# Designing a minibinder against an Acinetobacter RloB family protein

A phenylalanine juts from one helix of this target, an RloB family protein from Acinetobacter, and side chains from two binder helices gather around it. Nearby lie other nonpolar residues and an arginine-rich hairpin.

Target sequence: MSRQFNTVDRTSKKLQPNKFFYIACEGHMTETHYFKSLNKVGELCKFIHFQRPEKESTNSAPTNVFATLKKNLKSRGIHPKVDECWIVVDRDAWGSNLEEAVNLCLSNDCKFAVTSPCIELWFIMHLIDVSELIEPLKKILFDNSKIRVTRDRKRVRLNFCELYLEFLMKIKVNPNATYRKSRNLPSYFFDPEVIESAIIQARKIENHLKATDVDYQYPLSEIGSQLYLLIEAFLKFNSDNSSYLK

Starting binder: MSEKEKEIIKILAMELIKEMKNTNNEERNKALVRILLVLLGVENDDELPEELEDLIEELAEEAKKEEGGEEITEEDVKKFLKALREVIKER

Here is the predicted structure of the unmutated complex.
Amino acid sequence: MSRQFNTVDRTSKKLQPNKFFYIACEGHMTETHYFKSLNKVGELCKFIHFQRPEKESTNSAPTNVFATLKKNLKSRGIHPKVDECWIVVDRDAWGSNLEEAVNLCLSNDCKFAVTSPCIELWFIMHLIDVSELIEPLKKILFDNSKIRVTRDRKRVRLNFCELYLEFLMKIKVNPNATYRKSRNLPSYFFDPEVIESAIIQARKIENHLKATDVDYQYPLSEIGSQLYLLIEAFLKFNSDNSSYLK
Amino acid sequence: MSEKEKEIIKILAMELIKEMKNTNNEERNKALVRILLVLLGVENDDELPEELEDLIEELAEEAKKEEGGEEITEEDVKKFLKALREVIKER
């Protein structure tokens, strides 16, 4: 059995970087499926998704998402200044709880990705350019109210973003496509060009929000997503050692 | 239907009408129209719901009043309504 080597030979260290993106998310099913699918795209880095304990699974407030992240970082000896440590949360209707969670991230060298109103808007950005939508539709997306719809014999309540995401999927991807939080997104959402377009769109929107709000920390009063920061960092790391993204 | 639901249905219908203008495929157009019926849970009904029919007719009147060459015309909306009726009858 080989012994451990304490070599510091310069020629070997730069050839095989390993990188982990440690994340805790507001939701369980959707984010689990999404980041698991992204892990199939990356060769040189991976998302490690920390789940809330089953006992706490219904407490999705952003400060509890941060608490989940911090507990797992501590128990595993992970240091936020060395590793990528993120929370992924919806703007939703959290108010001061979201602001508190963001401040906790900042004071603990952790990062955050807020999507307004919810993660489904980030998926919608893969299908259309939301900045080109008429103002009434942008307002409906932002409000993201639960809407009663009838499906067969059952009334269900969906957030508008969920309804609109499925609608767009049927138009742009497959007439039989359905969106379920418990299932994988179609492969369309993982095409490099599609992801790149969503990143460019989300950055452009965030830059506009920053320009109009001196106190900007995350999309609060408009639709938008900071997920592009996390996804771009993941993809850039892989592309620096691969021709995949270029 | 609430006023919010009516507004949403009109917006979704307009999106489908725009998509239908981009295609010359009759089978594709039937699939597009069926999307609205599926989302509303009425794809298996014997008749187009009166409230939905009234909403689409209202949309046609709104289109008639608008200016602009790129916008949806009354004719576009009426074609969409006809396609909805045909899909329901064909089942």
């Amino acid at each position: 059995m080989s012994r451990q080597f304490n070599t510091v030979d310069r020629t070997s260290k730069k050839l095989q970087p390993n990188k982990f993106f440690y994340i805790a998310c507001e939701g369980h099913m959707t984010e689990t499926h999404y980041f698991k699918s992204l892990n199939k795209v990356g060769e040189l880095c991976k998302f490690i998704h920390f789940q809330r304990p089953e006992k706490e699974s219904t407490n999705s407030a952003p400060t509890n998402v941060f608490a989940t992240l911090k507990k797992n970082l501590k128990s595993r000896g992970i240091h936020p200044k060395v590793d990528e440590c993120w929370i992924v949360v919806d703007r939703d209707a959290w108010g001061s709880n979201l602001e508190e969670a963001v401040n906790l991230c900042l004071s603990n060298d952790c990062k955050f990705a807020v999507t307004s109103p919810c993660i489904e808007l980030w998926f919608i950005m893969h299908l259309i350019d939301v900045s080109e939508l008429i103002e009434p539709l942008k307002k409906i997306l932002f409000d993201n109210s639960k809407i009663r719809v009838t499906r067969d014999r059952k009334r269900v309540r969906l957030n508008f973003c969920e309804l609109y995401l499925e609608f767009l999927m049927k138009i742009k991807v497959n007439p039989n496509a359905t969106y379920r939080k418990s299932r994988n997104l179609p492969s369309y959402f993982f095409d490099p060009e599609v992801i790149e377009s969503a990143i460019i769109q989300a950055r452009k929107i965030e830059n506009h929000l920053k320009a109009t709000d001196v106190d900007y920390q995350y999309p609060l009063s408009e639709i938008g997503s900071q997920l592009y920061l996390l996804i771009e960092a993941f993809l850039k790391f892989n592309s620096d050692n691969s021709s995949y993204l270029k | 239907m609430s006023e919010k639901e009516k507004e949403i249905i009109k917006i979704l219908a307009m999106e489908l009408i725009k998509e239908m203008k981009n295609t010359n495929n009759e089978e594709r157009n039937k699939a597009l129209v069926r999307i609205l019926l599926v989302l509303l849970g009425v794809e298996n009904d014997d008749e187009l719901p009166e409230e939905l029919e009234d909403l689409i007719e209202e949309l046609a009147e709104e289109a008639k009043k608008e200016e602009g060459g790129e916008e949806i015309t009354e004719e576009d909306v009426k074609k969409f309504l006809k396609a909805l009726r045909e899909v329901i009858k064909e089942r």

That phenylalanine is Phe167. The binder has 91 residues, so every number above 91 belongs to the target. All structures and binding effects here come from computation, so they are informed guesses rather than measurements.

## The second helix and its flanks

What is the binding outcome of aspartate in place of Glu7 and alanine in place of Leu39?

Prediction: a large reduction. Glu7 lies against Ile140, and Leu39 covers Leu163, Glu166 and Phe167. With both shortened, the binder finds no reliable position. Lost nonpolar cover is a plausible cause, though either mutation could be responsible.

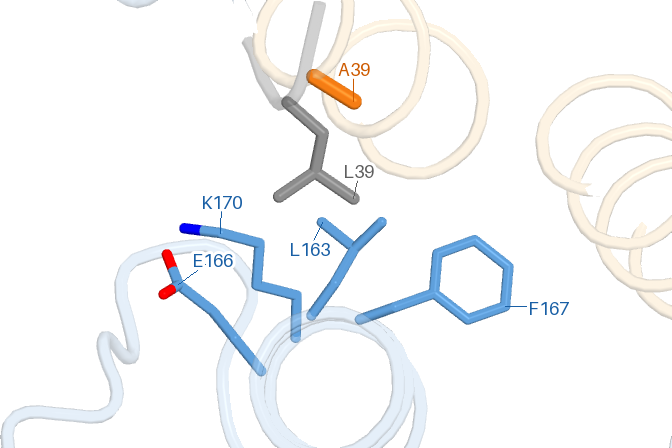
Alanine (orange) in place of Leu39 (gray), overlaid on the earlier pose, with the target's Leu163, Glu166, Phe167 and Lys170 in blue. Dashes in these pictures mark polar contacts in a single prediction; the text follows the consensus of the predictions, so the two can differ.

Does a mutant with serine in place of Leu40 and threonine in place of Gly41 bind more tightly than the best design so far?

Prediction: no, far less tightly. Both original residues only graze Thr150. Threonine still does, while serine loses touch. Such faint contacts explain little; the leucine or the flexible glycine may help shape the end of the helix.

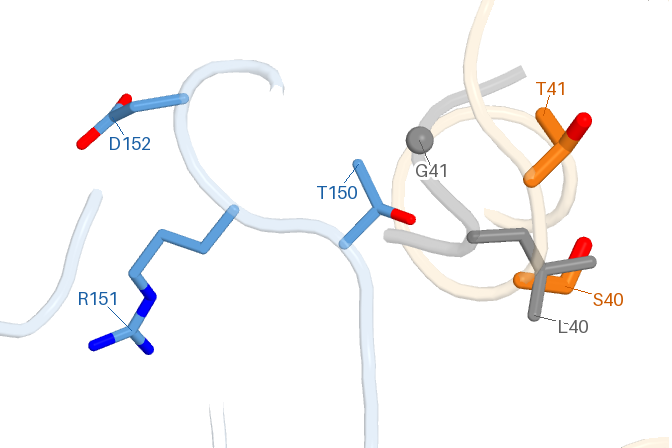
Serine in place of Leu40 and threonine in place of Gly41, near Thr150, Arg151 and Asp152.

What do isoleucine in place of Leu32 and phenylalanine in place of Glu43 do to binding?

Prediction: they impair it severely. Leu32 merely brushes Ile171, and Glu43, in a loop, has no lasting partner on the target. The mutant has no dependable pose, which those contacts cannot explain.

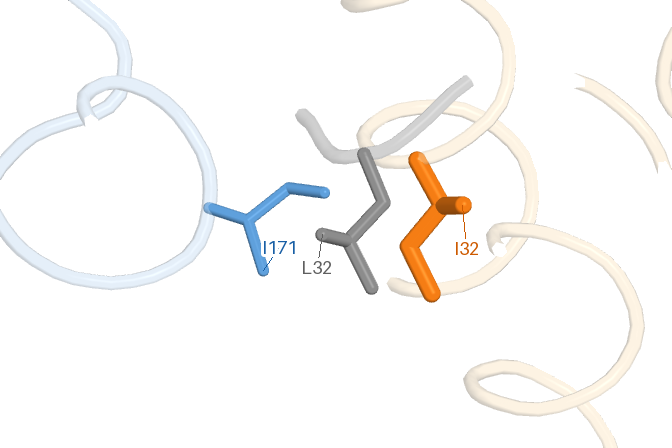
Isoleucine in place of Leu32, beside Ile171.

## Along the paired helices

Would glutamines in place of Glu15 and Ala31 hurt the binder's grip?

Prediction: no, they would improve it. Gln15 keeps the glutamate's contact with Phe167 and now also lies against Tyr164, hydrogen-bonding to it. Gln31 rests on Pro175, as alanine does. A neutral amide may suit this aromatic surface better than a charge, but the mutations are not tested separately. Both carry forward.

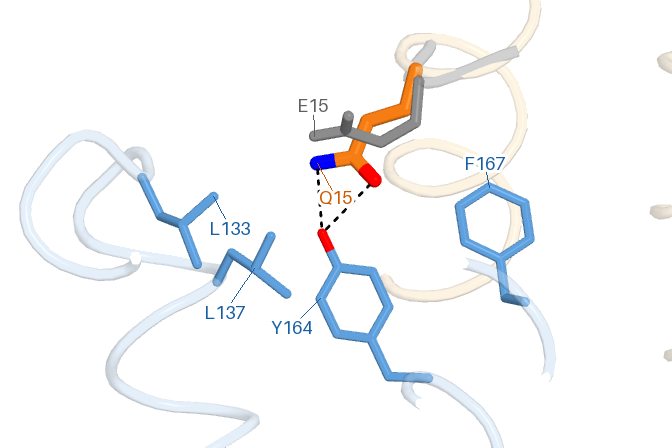
Glutamine in place of Glu15, with Leu133, Leu137, Tyr164 and Phe167.

What follows for binding from leucine in place of Ile8 and valine in place of Ile11?

Prediction: a large reduction. Position 8 still meets Ile140, Ile147 and Phe160, and position 11 adds Ile140 to its contact with Leu137. Yet Gln15 loses both its packing and its hydrogen bond with Tyr164, suggesting that small shape changes are felt farther along the helix.

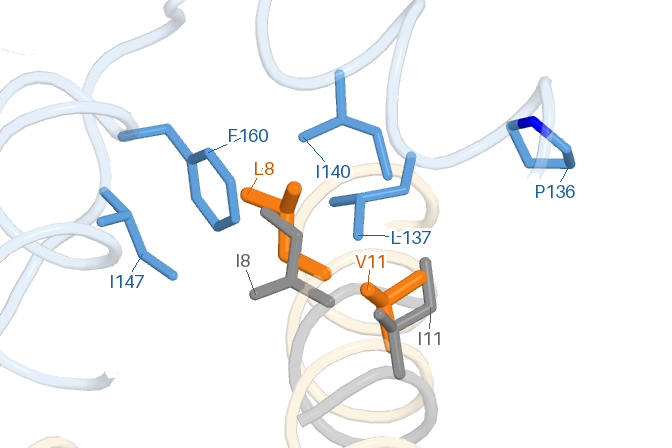
Leucine in place of Ile8 and valine in place of Ile11, among Leu137, Ile140, Ile147 and Phe160.

Is binding tighter with tryptophan in place of Arg28 and methionine in place of Leu39?

Prediction: no, much weaker. In the best design so far, Arg28 hydrogen-bonds to the backbone of Ile171; tryptophan instead leans on Pro175. Methionine keeps Leu163 and Phe167 but loses Glu166. Either loss could matter.

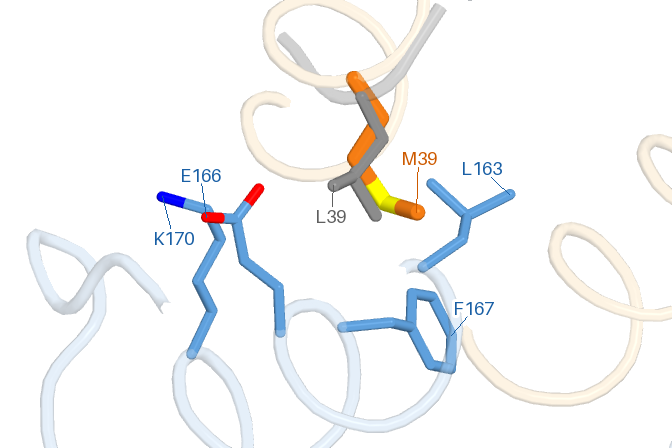
Methionine in place of Leu39, with Leu163, Glu166, Phe167 and Lys170.

How do tyrosine in place of Glu5 and phenylalanine in place of Arg28 affect binding?

Prediction: they impair it greatly, leaving no credible pose. Glu5 only skims Ile147 and Arg148, where a ring might be too bulky. Phenylalanine's side chain cannot make the arginine's hydrogen bond, a loss shared with the tryptophan mutant.

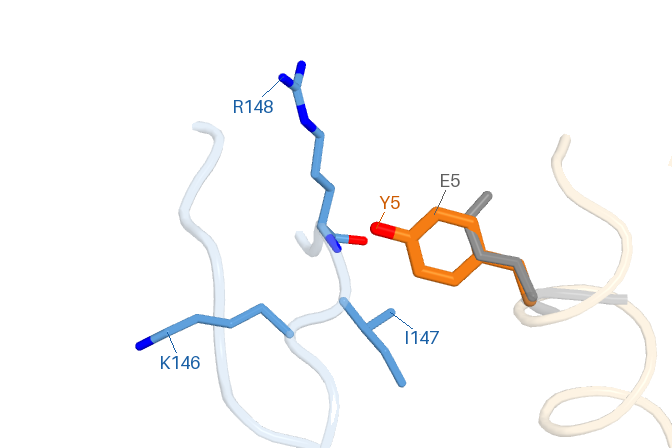
Tyrosine in place of Glu5, overlaid on the earlier pose beside Lys146, Ile147 and Arg148.

Would alanine in place of Ile11 and valine in place of Leu40 loosen the binder's hold?

Prediction: yes, greatly. Alanine touches Pro136 as well as Leu137, and valine gives up the leucine's faint contact with Arg155. The binder shifts, bringing Met14 and Gln15 to Ile134, while Leu12 leaves Phe167 and Gln15 leaves Tyr164. A larger side chain at 11 may hold the helix in register.

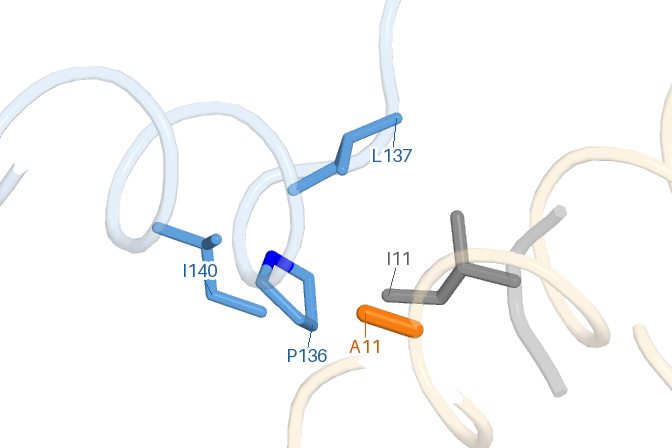
Alanine in place of Ile11, facing Pro136, Leu137 and Ile140.

## The hairpin and the neighbouring helix

What is the binding outcome of aspartate in place of Glu5 and serine in place of Val38?

Prediction: an improvement. Where glutamate only skims the strand, the shorter aspartate hydrogen-bonds to the backbone of Arg148. Position 38 stays peripheral, now brushing Arg151 rather than Thr150, alongside Lys170. Leu12 gains Phe160, Leu40 pairs backbone to backbone with Thr150, and Asn44 meets Arg153, although Glu19 slips off Ile171. The pair seems to seat the binder better against the hairpin, and both carry forward.

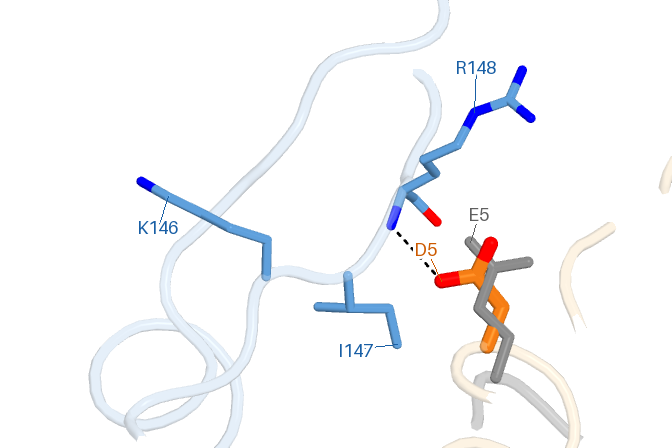
Aspartate in place of Glu5, beside Lys146, Ile147 and Arg148.

Does a mutant with valine in place of Ile35 and leucine in place of Gly41 bind more tightly?

Prediction: no, far less tightly. Valine still touches Phe167, Lys170 and Ile171, and Leu41 gains a backbone hydrogen bond to Thr150. Despite some new packing elsewhere, the hydrogen bonds of Asp5 and Gln15 disappear and Leu12 leaves Phe160. Changes around the second helix apparently unsettle the first.

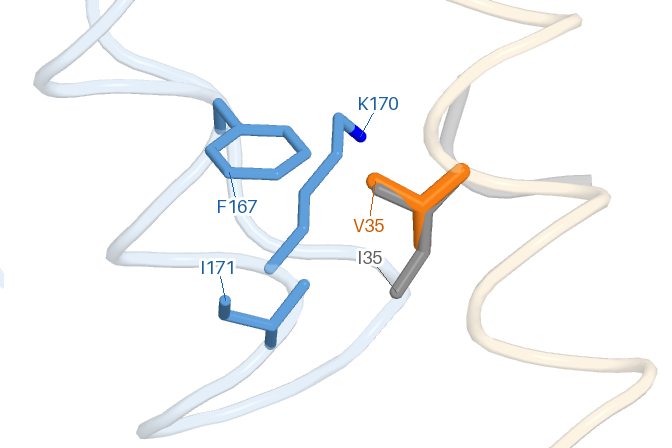
Valine in place of Ile35, against Phe167, Lys170 and Ile171.

## The length of the first helix

What do leucine in place of Ile11 and aspartate in place of Asn25 do to binding?

Prediction: they leave it about unchanged. Leucine rests on Pro136 instead of Leu137, and loop position 25 stays clear of the target. Glu51 loses its salt bridge with Arg155 at no evident net cost. Leucine may be tolerated because it preserves isoleucine's bulk. Neither mutation is kept.

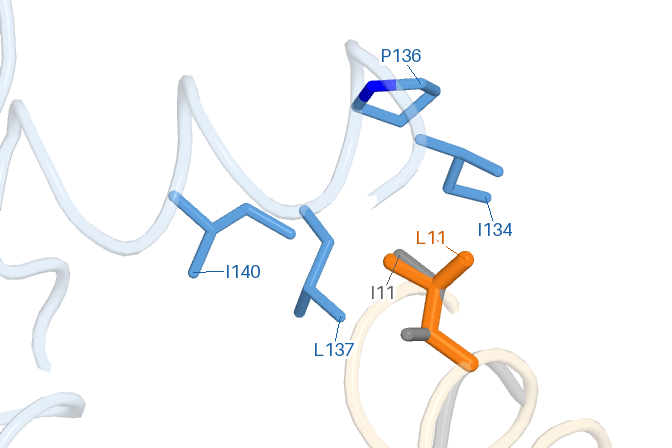
Leucine in place of Ile11, near Ile134, Pro136, Leu137 and Ile140.

Would threonine in place of Asp5 and valine in place of Ile8 hurt the grip?

Prediction: yes, they would weaken it. Threonine loses the bond to Arg148, and valine keeps Ile147 and Phe160 but falls short of Ile140. Lys4 gains Ile147, but Ile35 leaves Phe167, and Leu39 and Asp45 lose hydrogen bonds to the hairpin. Both mutations plausibly contribute.

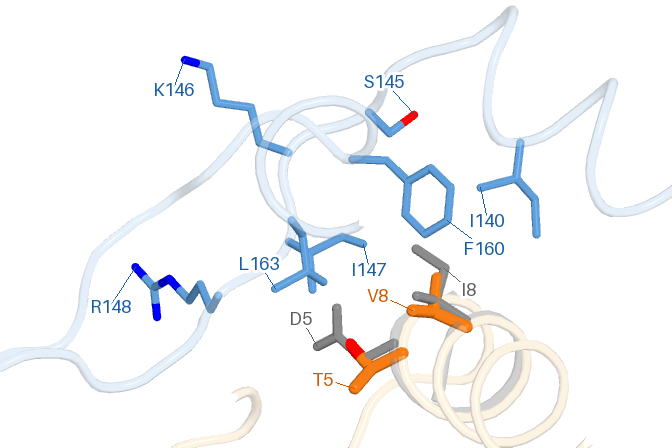
Threonine in place of Asp5 and valine in place of Ile8, near Ile140, Ile147, Arg148 and Phe160.

What happens to binding with isoleucine in place of Glu19 and glutamate in place of Asp54?

Prediction: no meaningful shift. Isoleucine settles against Ile171, which Glu19 only grazes, while position 54 remains away from the target. Ser38 gains a hydrogen bond to Lys170, but Arg28 and Asp45 lose theirs to Ile171 and Thr150. Gains and losses may cancel, and the best design so far stands.

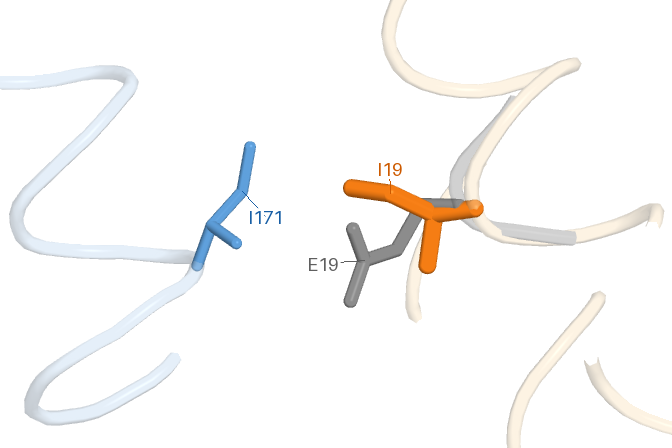
Isoleucine in place of Glu19, beside Ile171.

Is binding tighter with lysine in place of Leu12 and methionine in place of Leu32?

Prediction: no, far weaker, and no trustworthy pose emerges. Leu12 nestles among Phe160, Tyr164 and Phe167, where burying a charge would probably be costly. Leu32 makes no lasting target contact here, but the other mutant that alters it also loses its pose, so lysine cannot take all the blame.

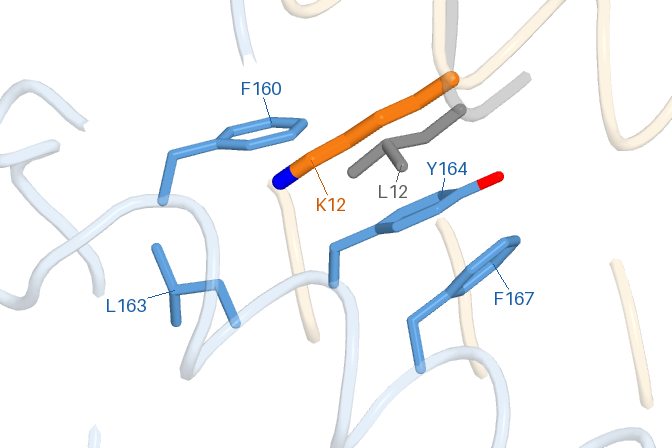
Lysine in place of Leu12, with Phe160, Leu163, Tyr164 and Phe167.

How do threonine in place of Ile11 and aspartate in place of Glu51 affect binding?

Prediction: they impair it severely. Threonine touches Pro136 and Ile140 as well as Leu137, but brings a hydroxyl to a nonpolar patch. Asp5 loses its bond to Arg148, Leu12 leaves Phe160, and Gln15 stops packing against Tyr164. Aspartate also forfeits the Arg155 salt bridge. Since the mutant with leucine at 11 tolerates that loss, threonine is the likelier cause.

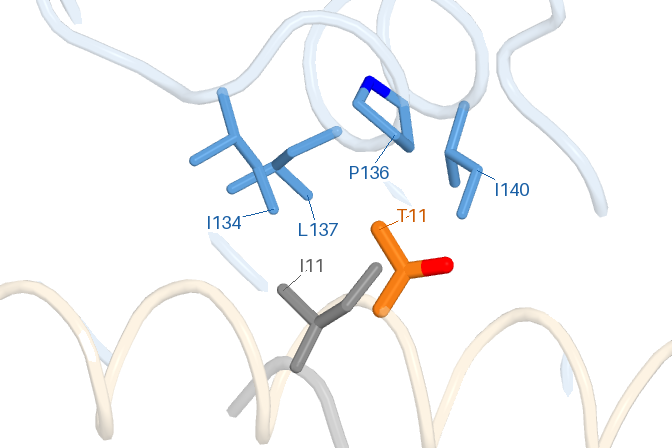
Threonine in place of Ile11, near Ile134, Pro136, Leu137 and Ile140.

## The whole interface

The best design overall carries aspartate in place of Glu5, glutamines in place of Glu15 and Ala31, and serine in place of Val38. It is predicted to bind far better than the starting binder, with a confidently modelled interface.

Final binder: MSEKDKEIIKILAMQLIKEMKNTNNEERNKQLVRILLSLLGVENDDELPEELEDLIEELAEEAKKEEGGEEITEEDVKKFLKALREVIKER

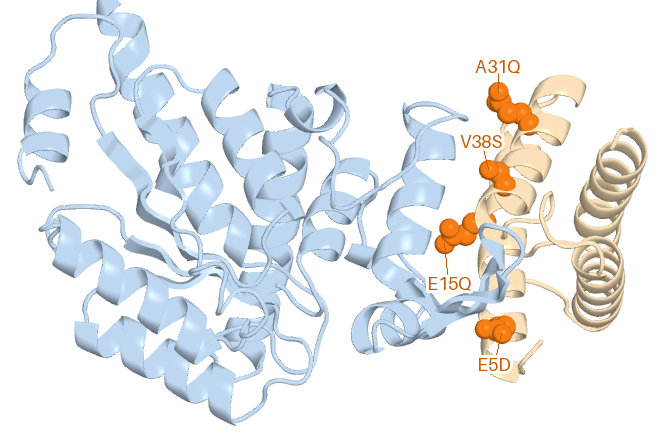
The final complex, with the target pale blue, the binder pale orange and the mutated side chains as orange spheres.

What does this target want? Every mutant carries two mutations, so preferences at single positions are inferences. The predictions favor a nonpolar core, with Leu12, Leu16, Ile35 and Leu39 around Phe167. They also favor Ile8 against Ile140, Ile147 and Phe160, and isoleucine or leucine at 11.

Around that core, they favor polar groups of suitable reach: Asp5 for the Arg148 backbone, Gln15 for Tyr164 and Arg28 for the Ile171 backbone. Gln31 and Ser38 accompany the gains, while the backbones of Leu39 and Leu40, together with Asp45, hydrogen-bond to the hairpin.

The predictions argue against shrinking positions 8, 11, 35 or 39, charging position 12, or placing rings at 5 or 28. They also favor leaving Leu32, Leu40 and Gly41 alone, however little their side chains touch the target.